# Substitutions in a minibinder against a histidine kinase

The binder covers a mostly helical surface of its target, a histidine kinase, whose sequence here may represent a single domain. Methionine, isoleucine, valine and leucine side chains form a hydrophobic center, bordered by polar and charged residues.

Target sequence: MNLGELVKKKGAEVFSVKAKNTVATALVAMNEKHIGAMLVLDEEGKLAGIITERDLLMVCHKCGEVKYVHELMTAKDKLFCLNPKDSIQDAMKLMTSKKVRHLPILEGDALVGIVSIGDIVKELLEEVEQENKYLNEYITGQNI

Starting binder, 67 residues: MRLTEEEVDKIVDRLLENVPEFGFSDKTKDKARRVVRRLLRLGMSNEDIIELAGDIVEEVVREKLNQ

Predicted structure:
């Protein structure tokens, strides 16, 4: 399975905020959507960075000195990105080696989605469960 | 020195035992073990396998909490 198929399976909607949005806006959006990261876009709608729940926790450490997403985000020039044709294995290796838990998925300049380590793990667990159901049906003779 | 499938199973079992308040079924344990064994067969490093085993157990726990 490639990353494009994973993004499509988890839901094609890519959640984002603007770099000029407040940190409070990003926090509310993450809570409402039950997500741990959002892409950050500039005024032209192009990728500017990524902001995560972990980043938002650092605001407490700074005693509220940070007000805007662009002040807290991981900027695009520091991001590790992959292509929709890259494999889940490629993503796992990059996430572990670079110590990141989310990867933007780009095709050229086009934003395809974002993949988390949780998305990958969930897919692997589902694949094993499907294999078990197939084998169980075959062994018990219920597979006709 | 590469981990064996038996050592991977023990790592998964020990991680799940660290959350004793959840009575994980043998089916759930086997599912988690099989995913981690796949990482071994893909030729991932021991360090990556151990880190990802933690993430797999975390997802299994999260699934239990949502039931």

Helices 2 and 3 of the binder, with the loop between them, lie over target Met92, Ile117, Val121, Leu124, Leu125 and Val128. Helix 2 also reaches an acidic edge of the target (Glu127, Glu129, Glu131), and helix 3 a basic one (Lys99, Arg101).

All structures and changes in binding described here are computed, not measured. Each candidate is made from, and compared with, the incumbent, meaning the best design so far.

## 1. R38K+E51I+V60L

In the starting binder, Arg38 forms salt bridges with target Glu127 and Glu131, Glu51 touches target Thr96 and pairs with Lys99, and Val60 rests on target Leu125. Next to that design, the R38K+E51I+V60L candidate is predicted to bind better, and all three substitutions are carried forward.

Lys38 retains only the Glu127 bridge, Ile51 has no persistent target contact, and Leu60 stays on Leu125. A larger leucine may cover that hydrophobic spot well enough to offset the lost bridges, but the three contributions cannot be separated.

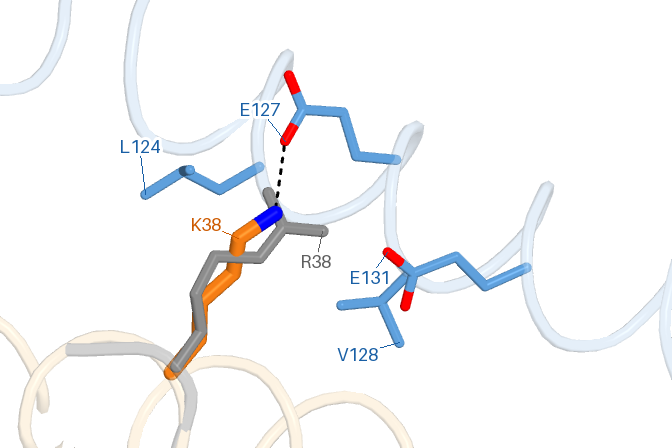
R38K near target Leu124, Glu127, Val128 and Glu131, with the old side chain gray, the new one orange and target residues blue. Throughout, dashed lines are the polar contacts of just the one model drawn; some don't hold up in repeat predictions, and the text doesn't count them.

## 2. E47R+I56A+L60Y

On binder helix 3, Glu47 has no lasting contact with the target, Ile56 sits against target Val121, and Leu60 against target Leu125. Predicted binding by the E47R+I56A+L60Y candidate trails far behind that of the incumbent, which stays.

The complex cannot be modelled reliably, so the new contacts are unknown. A charge reversal, a shortened hydrophobic side chain and a bulky ring arrive together, and any of them could contribute.

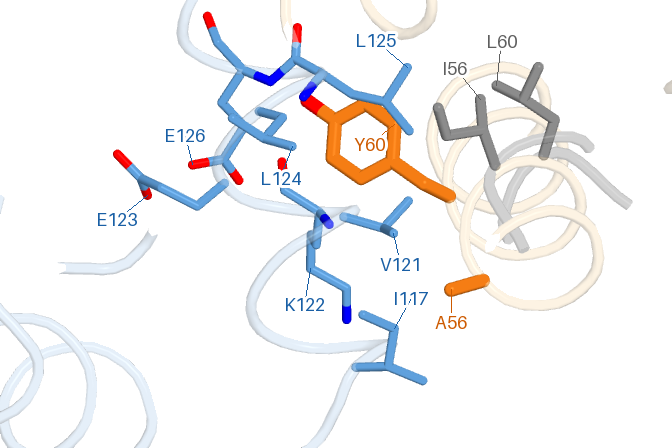
I56A and L60Y laid onto the earlier design's pose, with target Ile117 and Val121 through Glu126.

## 3. I56A

Here I56A is made alone, shortening the binder side chain that meets target Val121. All told, the candidate is expected to bind far more weakly, and it is dropped.

Again no dependable bound structure emerges. Alanine probably leaves a gap where isoleucine fills the hydrophobic center. This substitution is enough to produce a loss like that of candidate 2, although it does not show that the other two substitutions there are harmless.

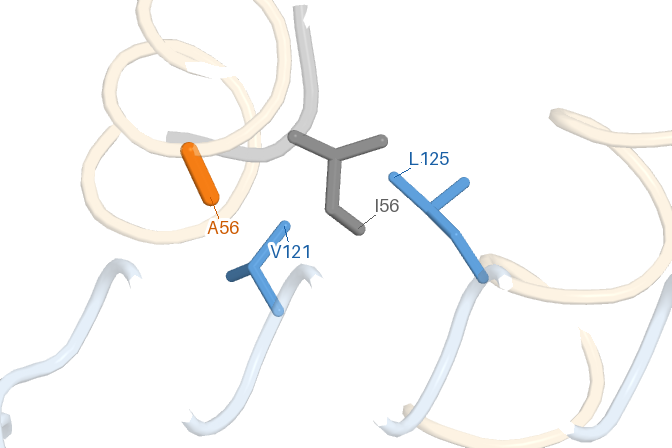
I56A superimposed on the earlier design's pose, beside target Val121 and Leu125.

## 4. E47D

E47D shortens binder Glu47, which has no regular partner on the target, and preserves its charge. With E47D present, the binder's modelled hold on the target stays about the same, and the incumbent is retained.

Asp47 is similarly unengaged, while binder Glu59 picks up a contact with target Lys122. A conservative exchange outside the packed surface plausibly has little to disturb.

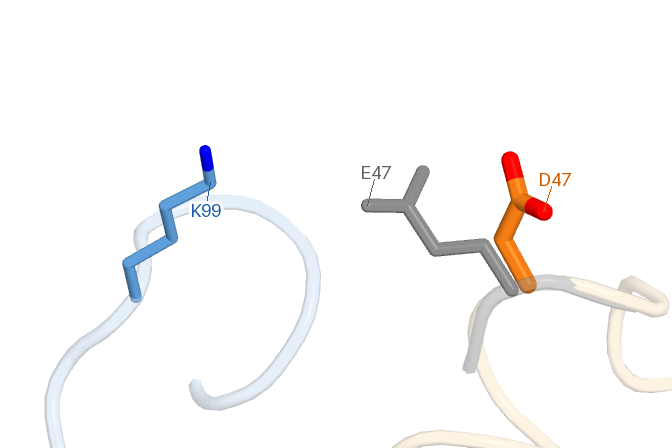
E47D shown with target Lys99.

## 5. L52S

Binder Leu52, on helix 3, lies against target Met92, Thr96 and Ile117, and L52S replaces it with a small polar residue. The prediction for L52S is a large setback, so leucine stays.

The candidate cannot be placed on the target with confidence. Leucine spans residues from two target helices, and serine would probably both remove that packing and bury a hydroxyl in largely nonpolar surroundings.

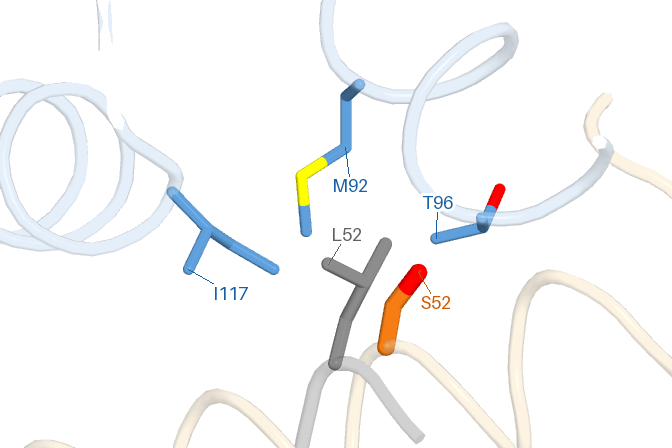
L52S with target Met92, Thr96 and Ile117.

## 6. V35A

Val35, on binder helix 2, contacts target Leu124, Leu125 and Val128. When V35A is tried, computed binding rises, and the candidate becomes the incumbent.

Ala35 touches only Leu124, but binder Lys38 and Leu39 now reach that target residue too. Binder Arg34 trades its hydrogen bond to target Asn132 for a packing contact. The smaller side chain may let helix 2 settle closer, so that its neighbors gain more than position 35 gives up.

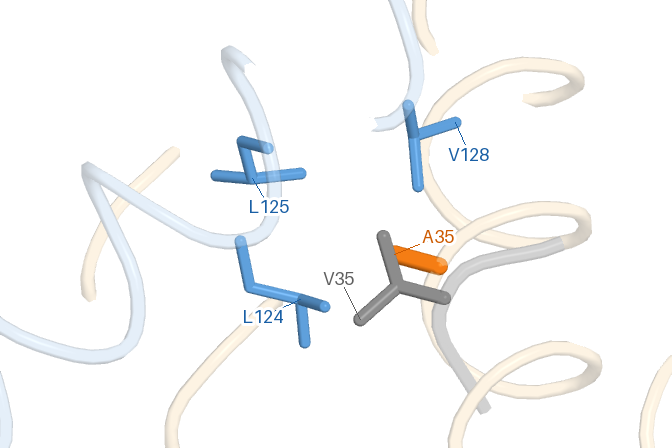
V35A facing target Leu124, Leu125 and Val128.

## 7. R34Q+A35P+M44S

Binder Arg34 lies along target Val128 and Asn132, Ala35 meets target Leu124, and the loop residue Met44 touches target Lys93. Next to the incumbent, the R34Q+A35P+M44S candidate is predicted to bind far worse, and it is discarded.

There is no trustworthy complex to inspect. Proline is a reasonable suspect because it lacks the backbone amide hydrogen that a helix uses, but the shorter side chains at 34 and 44 may also matter.

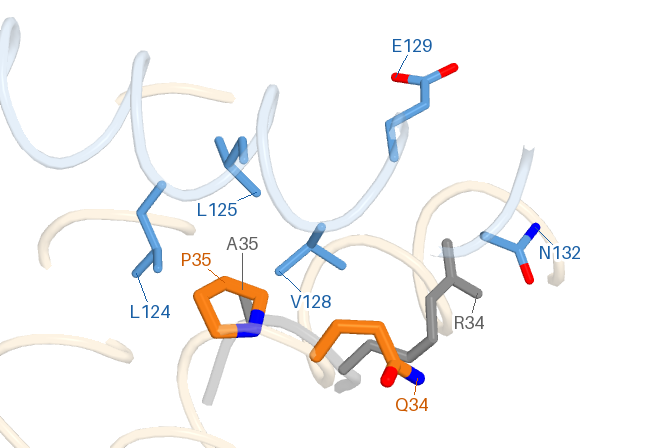
R34Q and A35P laid onto the earlier design's pose, with target Leu124, Leu125, Val128, Glu129 and Asn132.

## 8. A35V+L42I

This candidate restores valine in place of binder Ala35, which touches target Leu124, and changes binder Leu42, which rests on target Gln89. Modelled binding by A35V+L42I falls short of that of the incumbent, and neither substitution is kept.

Val35 regains target Leu125 and Val128, binder Arg34 recovers its hydrogen bond to target Asn132, and Ile42 still meets Gln89. However, binder Lys38, Leu39 and Ile56 all lose target Leu124. This largely reverses candidate 6 and supports the idea that valine props the helices apart, though a cost from L42I is not excluded.

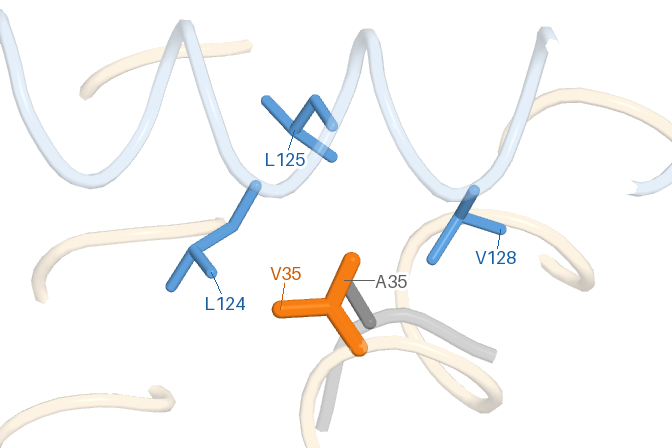
A35V with target Leu124, Leu125 and Val128.

## 9. L60D

L60D puts an acidic side chain where binder Leu60 covers target Leu125. Overall, the candidate is predicted to bind much more weakly, and Leu60 remains.

No reliable binding arrangement is found. The likely cost is that of drawing a carboxylate out of water and against a leucine, perhaps compounded by the low helix propensity of aspartate.

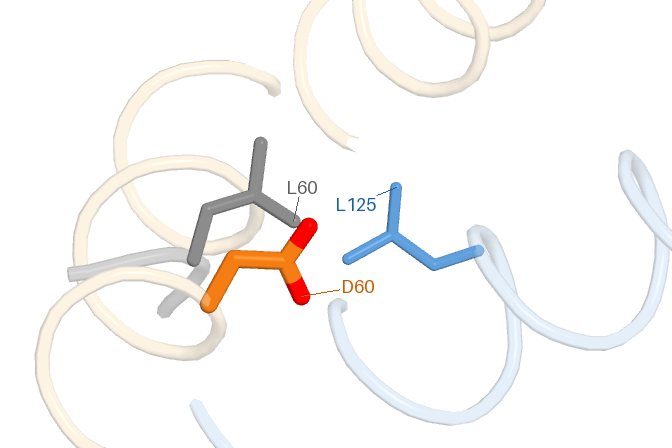
L60D superimposed on the earlier design's pose, next to target Leu125.

## 10. A35M

A35M lengthens the binder side chain that sits against target Leu124. With A35M present, the binder's hold on the target is expected to loosen greatly, so alanine is retained.

The modelled complex is too uncertain to supply contacts. Crowding is the simplest inference: alanine outperforms valine at this position, and the longer methionine fares far worse than alanine despite being hydrophobic.

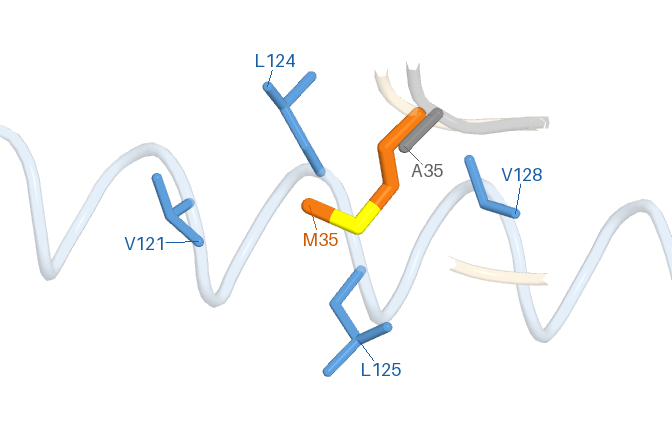
A35M among target Val121, Leu124, Leu125 and Val128.

## 11. L60Y

L60Y, earlier part of candidate 2, is now the only change, replacing the binder leucine that contacts target Leu125. The computed result for L60Y is a setback, and the incumbent stands.

Tyr60 still lies on Leu125, and binder Arg41 gains a salt bridge to target Glu131, but binder Leu52 loses target Ile117. The ring seems to preserve local packing, as aspartate probably cannot, while its bulk may shift helix 3 at the expense of a central contact.

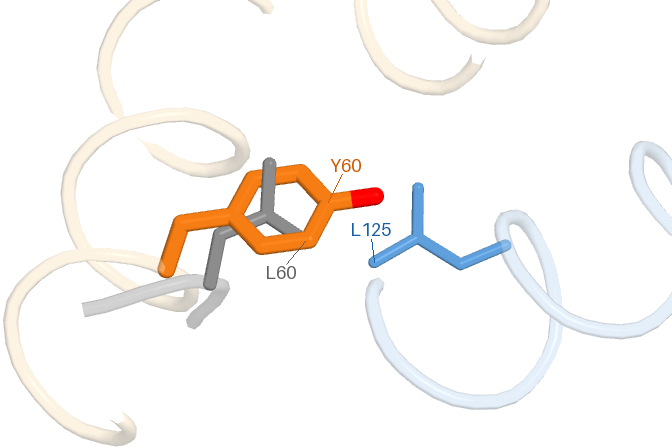
L60Y beside target Leu125.

## 12. E63D

Binder Glu63, toward the end of helix 3, only grazes target Lys122. When E63D is tried, predicted binding holds about steady, and the substitution is not adopted.

Asp63 makes no persistent contact with the target. The original contact is apparently too marginal for its loss to matter.

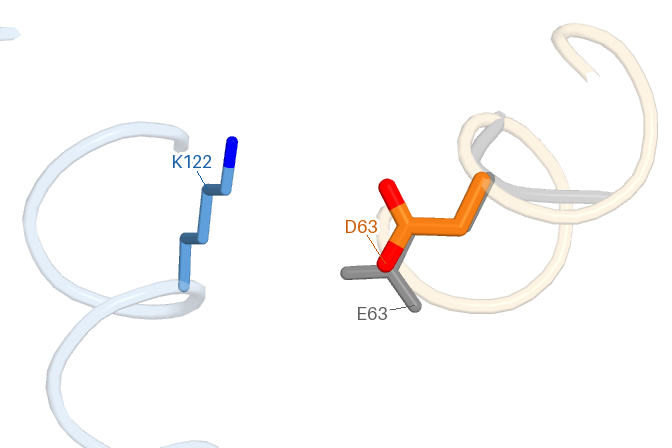
E63D with target Lys122.

## 13. D48S

Binder Asp48 both rests against target Thr96 and forms a hydrogen bond with it. Compared with the incumbent, the D48S candidate is predicted to bind better, and it takes over.

Ser48 preserves both interactions. Elsewhere, binder Glu47 forms a salt bridge with target Lys99, and binder Ile56 reaches target Leu125. Serine may supply the hydrogen bond without the cost of partly burying a charge, and its small size may allow a closer fit.

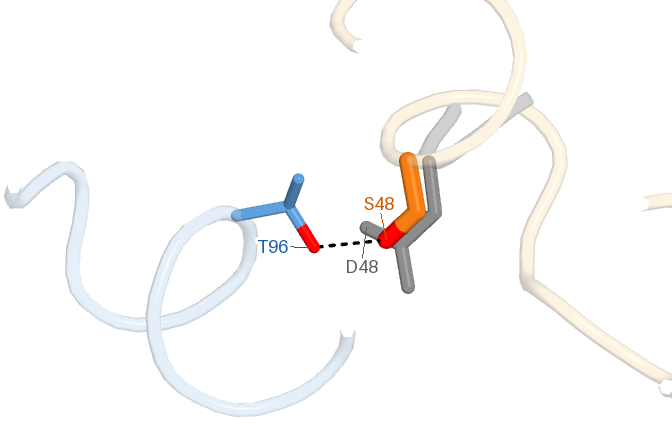
D48S next to target Thr96.

## 14. E63R

E63R reverses the charge of binder Glu63, which in the new incumbent just brushes target Leu125. Computed binding by this candidate resembles that of the incumbent, which is kept.

Arg63 lightly touches target Lys122 and Leu125, while binder Ile56 and Leu60 lose their contacts with Leu125. These changes do not clearly explain the neutral outcome.

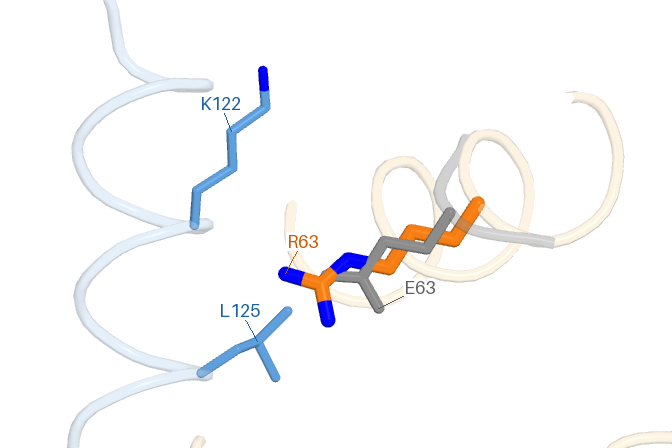
E63R with target Lys122 and Leu125.

## 15. R34S+I56V

Binder Arg34 now lies against target Val128 and Asn132 and pairs with Glu129, while binder Ile56 contacts target Val121, Leu124 and Leu125. All told, the R34S+I56V candidate is expected to bind more weakly, and it is set aside.

Ser34 scarcely reaches Val128 and Asn132, and the bridge to Glu129 passes to binder Lys31. Val56 keeps Val121 and Leu125 but loses Leu124. Both substitutions thin the packing, so either or both could account for the decline.

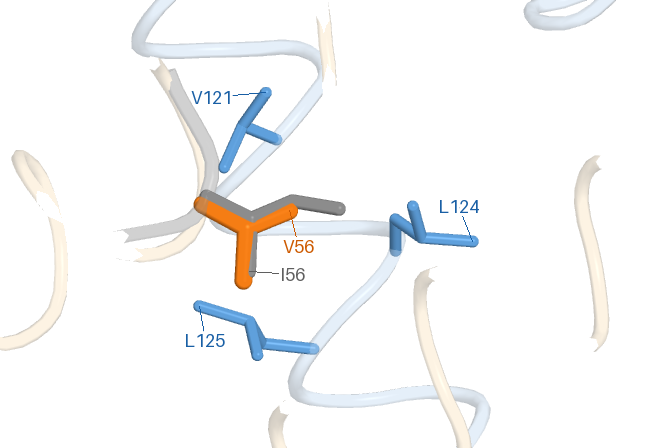
I56V with target Val121, Leu124 and Leu125.

## 16. R34F+L42T+E58W

Binder Arg34 engages target Val128, Glu129 and Asn132. Binder Leu42 touches target Gln89 and makes a backbone hydrogen bond to it, and binder Glu58 pairs with target Arg101. With R34F+L42T+E58W present, the predicted hold on the target loosens sharply, and the incumbent remains.

Phe34 contacts only Val128, Thr42 keeps its Gln89 interactions and adds a backbone hydrogen bond to target Lys93, and Trp58 finds no stable partner. Binder Lys38 loses its bridge to target Glu127, and binder Ile56 loses target Leu124. Binder Lys31 gains target Val128 and turns its Glu129 contact into a salt bridge. Weaker charge pairing on both edges is a plausible cause, but no single substitution can be blamed.

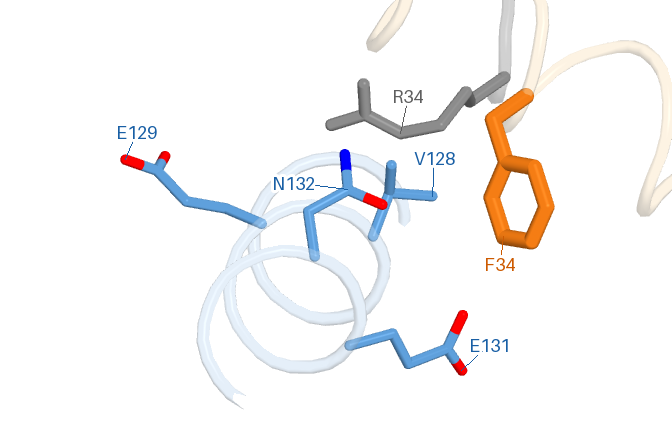
R34F with target Val128, Glu129, Glu131 and Asn132.

## 17. L15E+E63R

Leu15, on binder helix 1, has no sustained target contact, and binder Glu63 only skims target Leu125. The prediction for L15E+E63R is an improvement, and both substitutions are kept.

Glu15 also stays clear of the target, whereas Arg63 now packs against Leu125. Binder Lys31 loses its packing against target Glu129, and binder Ile56 against Leu125. Because E63R alone is neutral in the same background, the gain appears to need L15E, by itself or in combination. The contacts do not reveal how it acts.

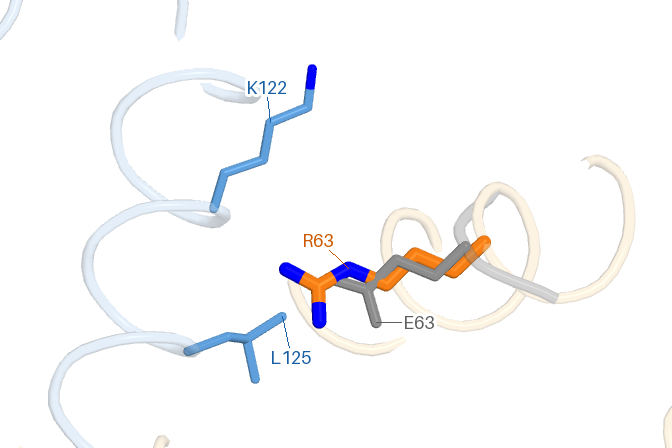
E63R beside target Lys122 and Leu125.

## The resulting design

Candidate 17 is the best design overall and is predicted to bind far better than the starting binder, with a confidently modelled interface. It carries L15E+V35A+R38K+D48S+E51I+V60L+E63R.

Final sequence: MRLTEEEVDKIVDRELENVPEFGFSDKTKDKARRAVRKLLRLGMSNESIIILAGDIVEELVRRKLNQ

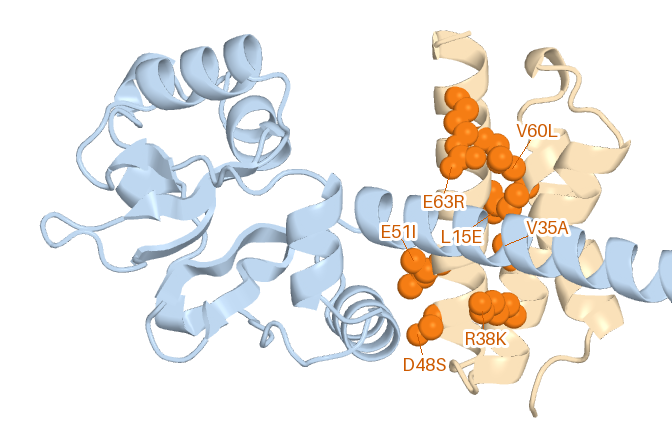
The whole final complex, with the target pale blue, the binder pale orange and side chains that differ from the start as orange spheres.

## What this target wants from a binder

The predictions favor aliphatic side chains sized to fit the hydrophobic center. Binder Leu52 covers target Met92, Thr96 and Ile117, and binder Ile56 covers target Val121 and Leu124. At binder position 60, leucine is preferred to tyrosine and strongly to aspartate, although its contact with target Leu125 does not persist in the final model. Position 35 favors a small residue, with alanine apparently letting binder Lys38 and Leu39 close onto target Leu124.

Around that center, the predictions favor a small neutral hydrogen-bonding residue at binder position 48, opposite target Thr96. The best design also matches the charged edges: binder Lys31, Lys38 and Arg41 pair with the target's glutamates, binder Asp55 and Glu58 pair with target Arg101, and binder Arg34 stretches over target Val128 and Asn132. Binder Lys38 and Ile51 are supported only as part of a group, as are Glu15 and Arg63, while shortening the acids at 47 and 63 makes little difference.

The changes to avoid, by these predictions, are small residues at binder positions 52 and 56, added bulk at 35, and an acid or a large ring at 60. Proline within helix 2 and replacement of binder Arg34 or Glu58 also look unfavorable, though that evidence comes only from combined substitutions.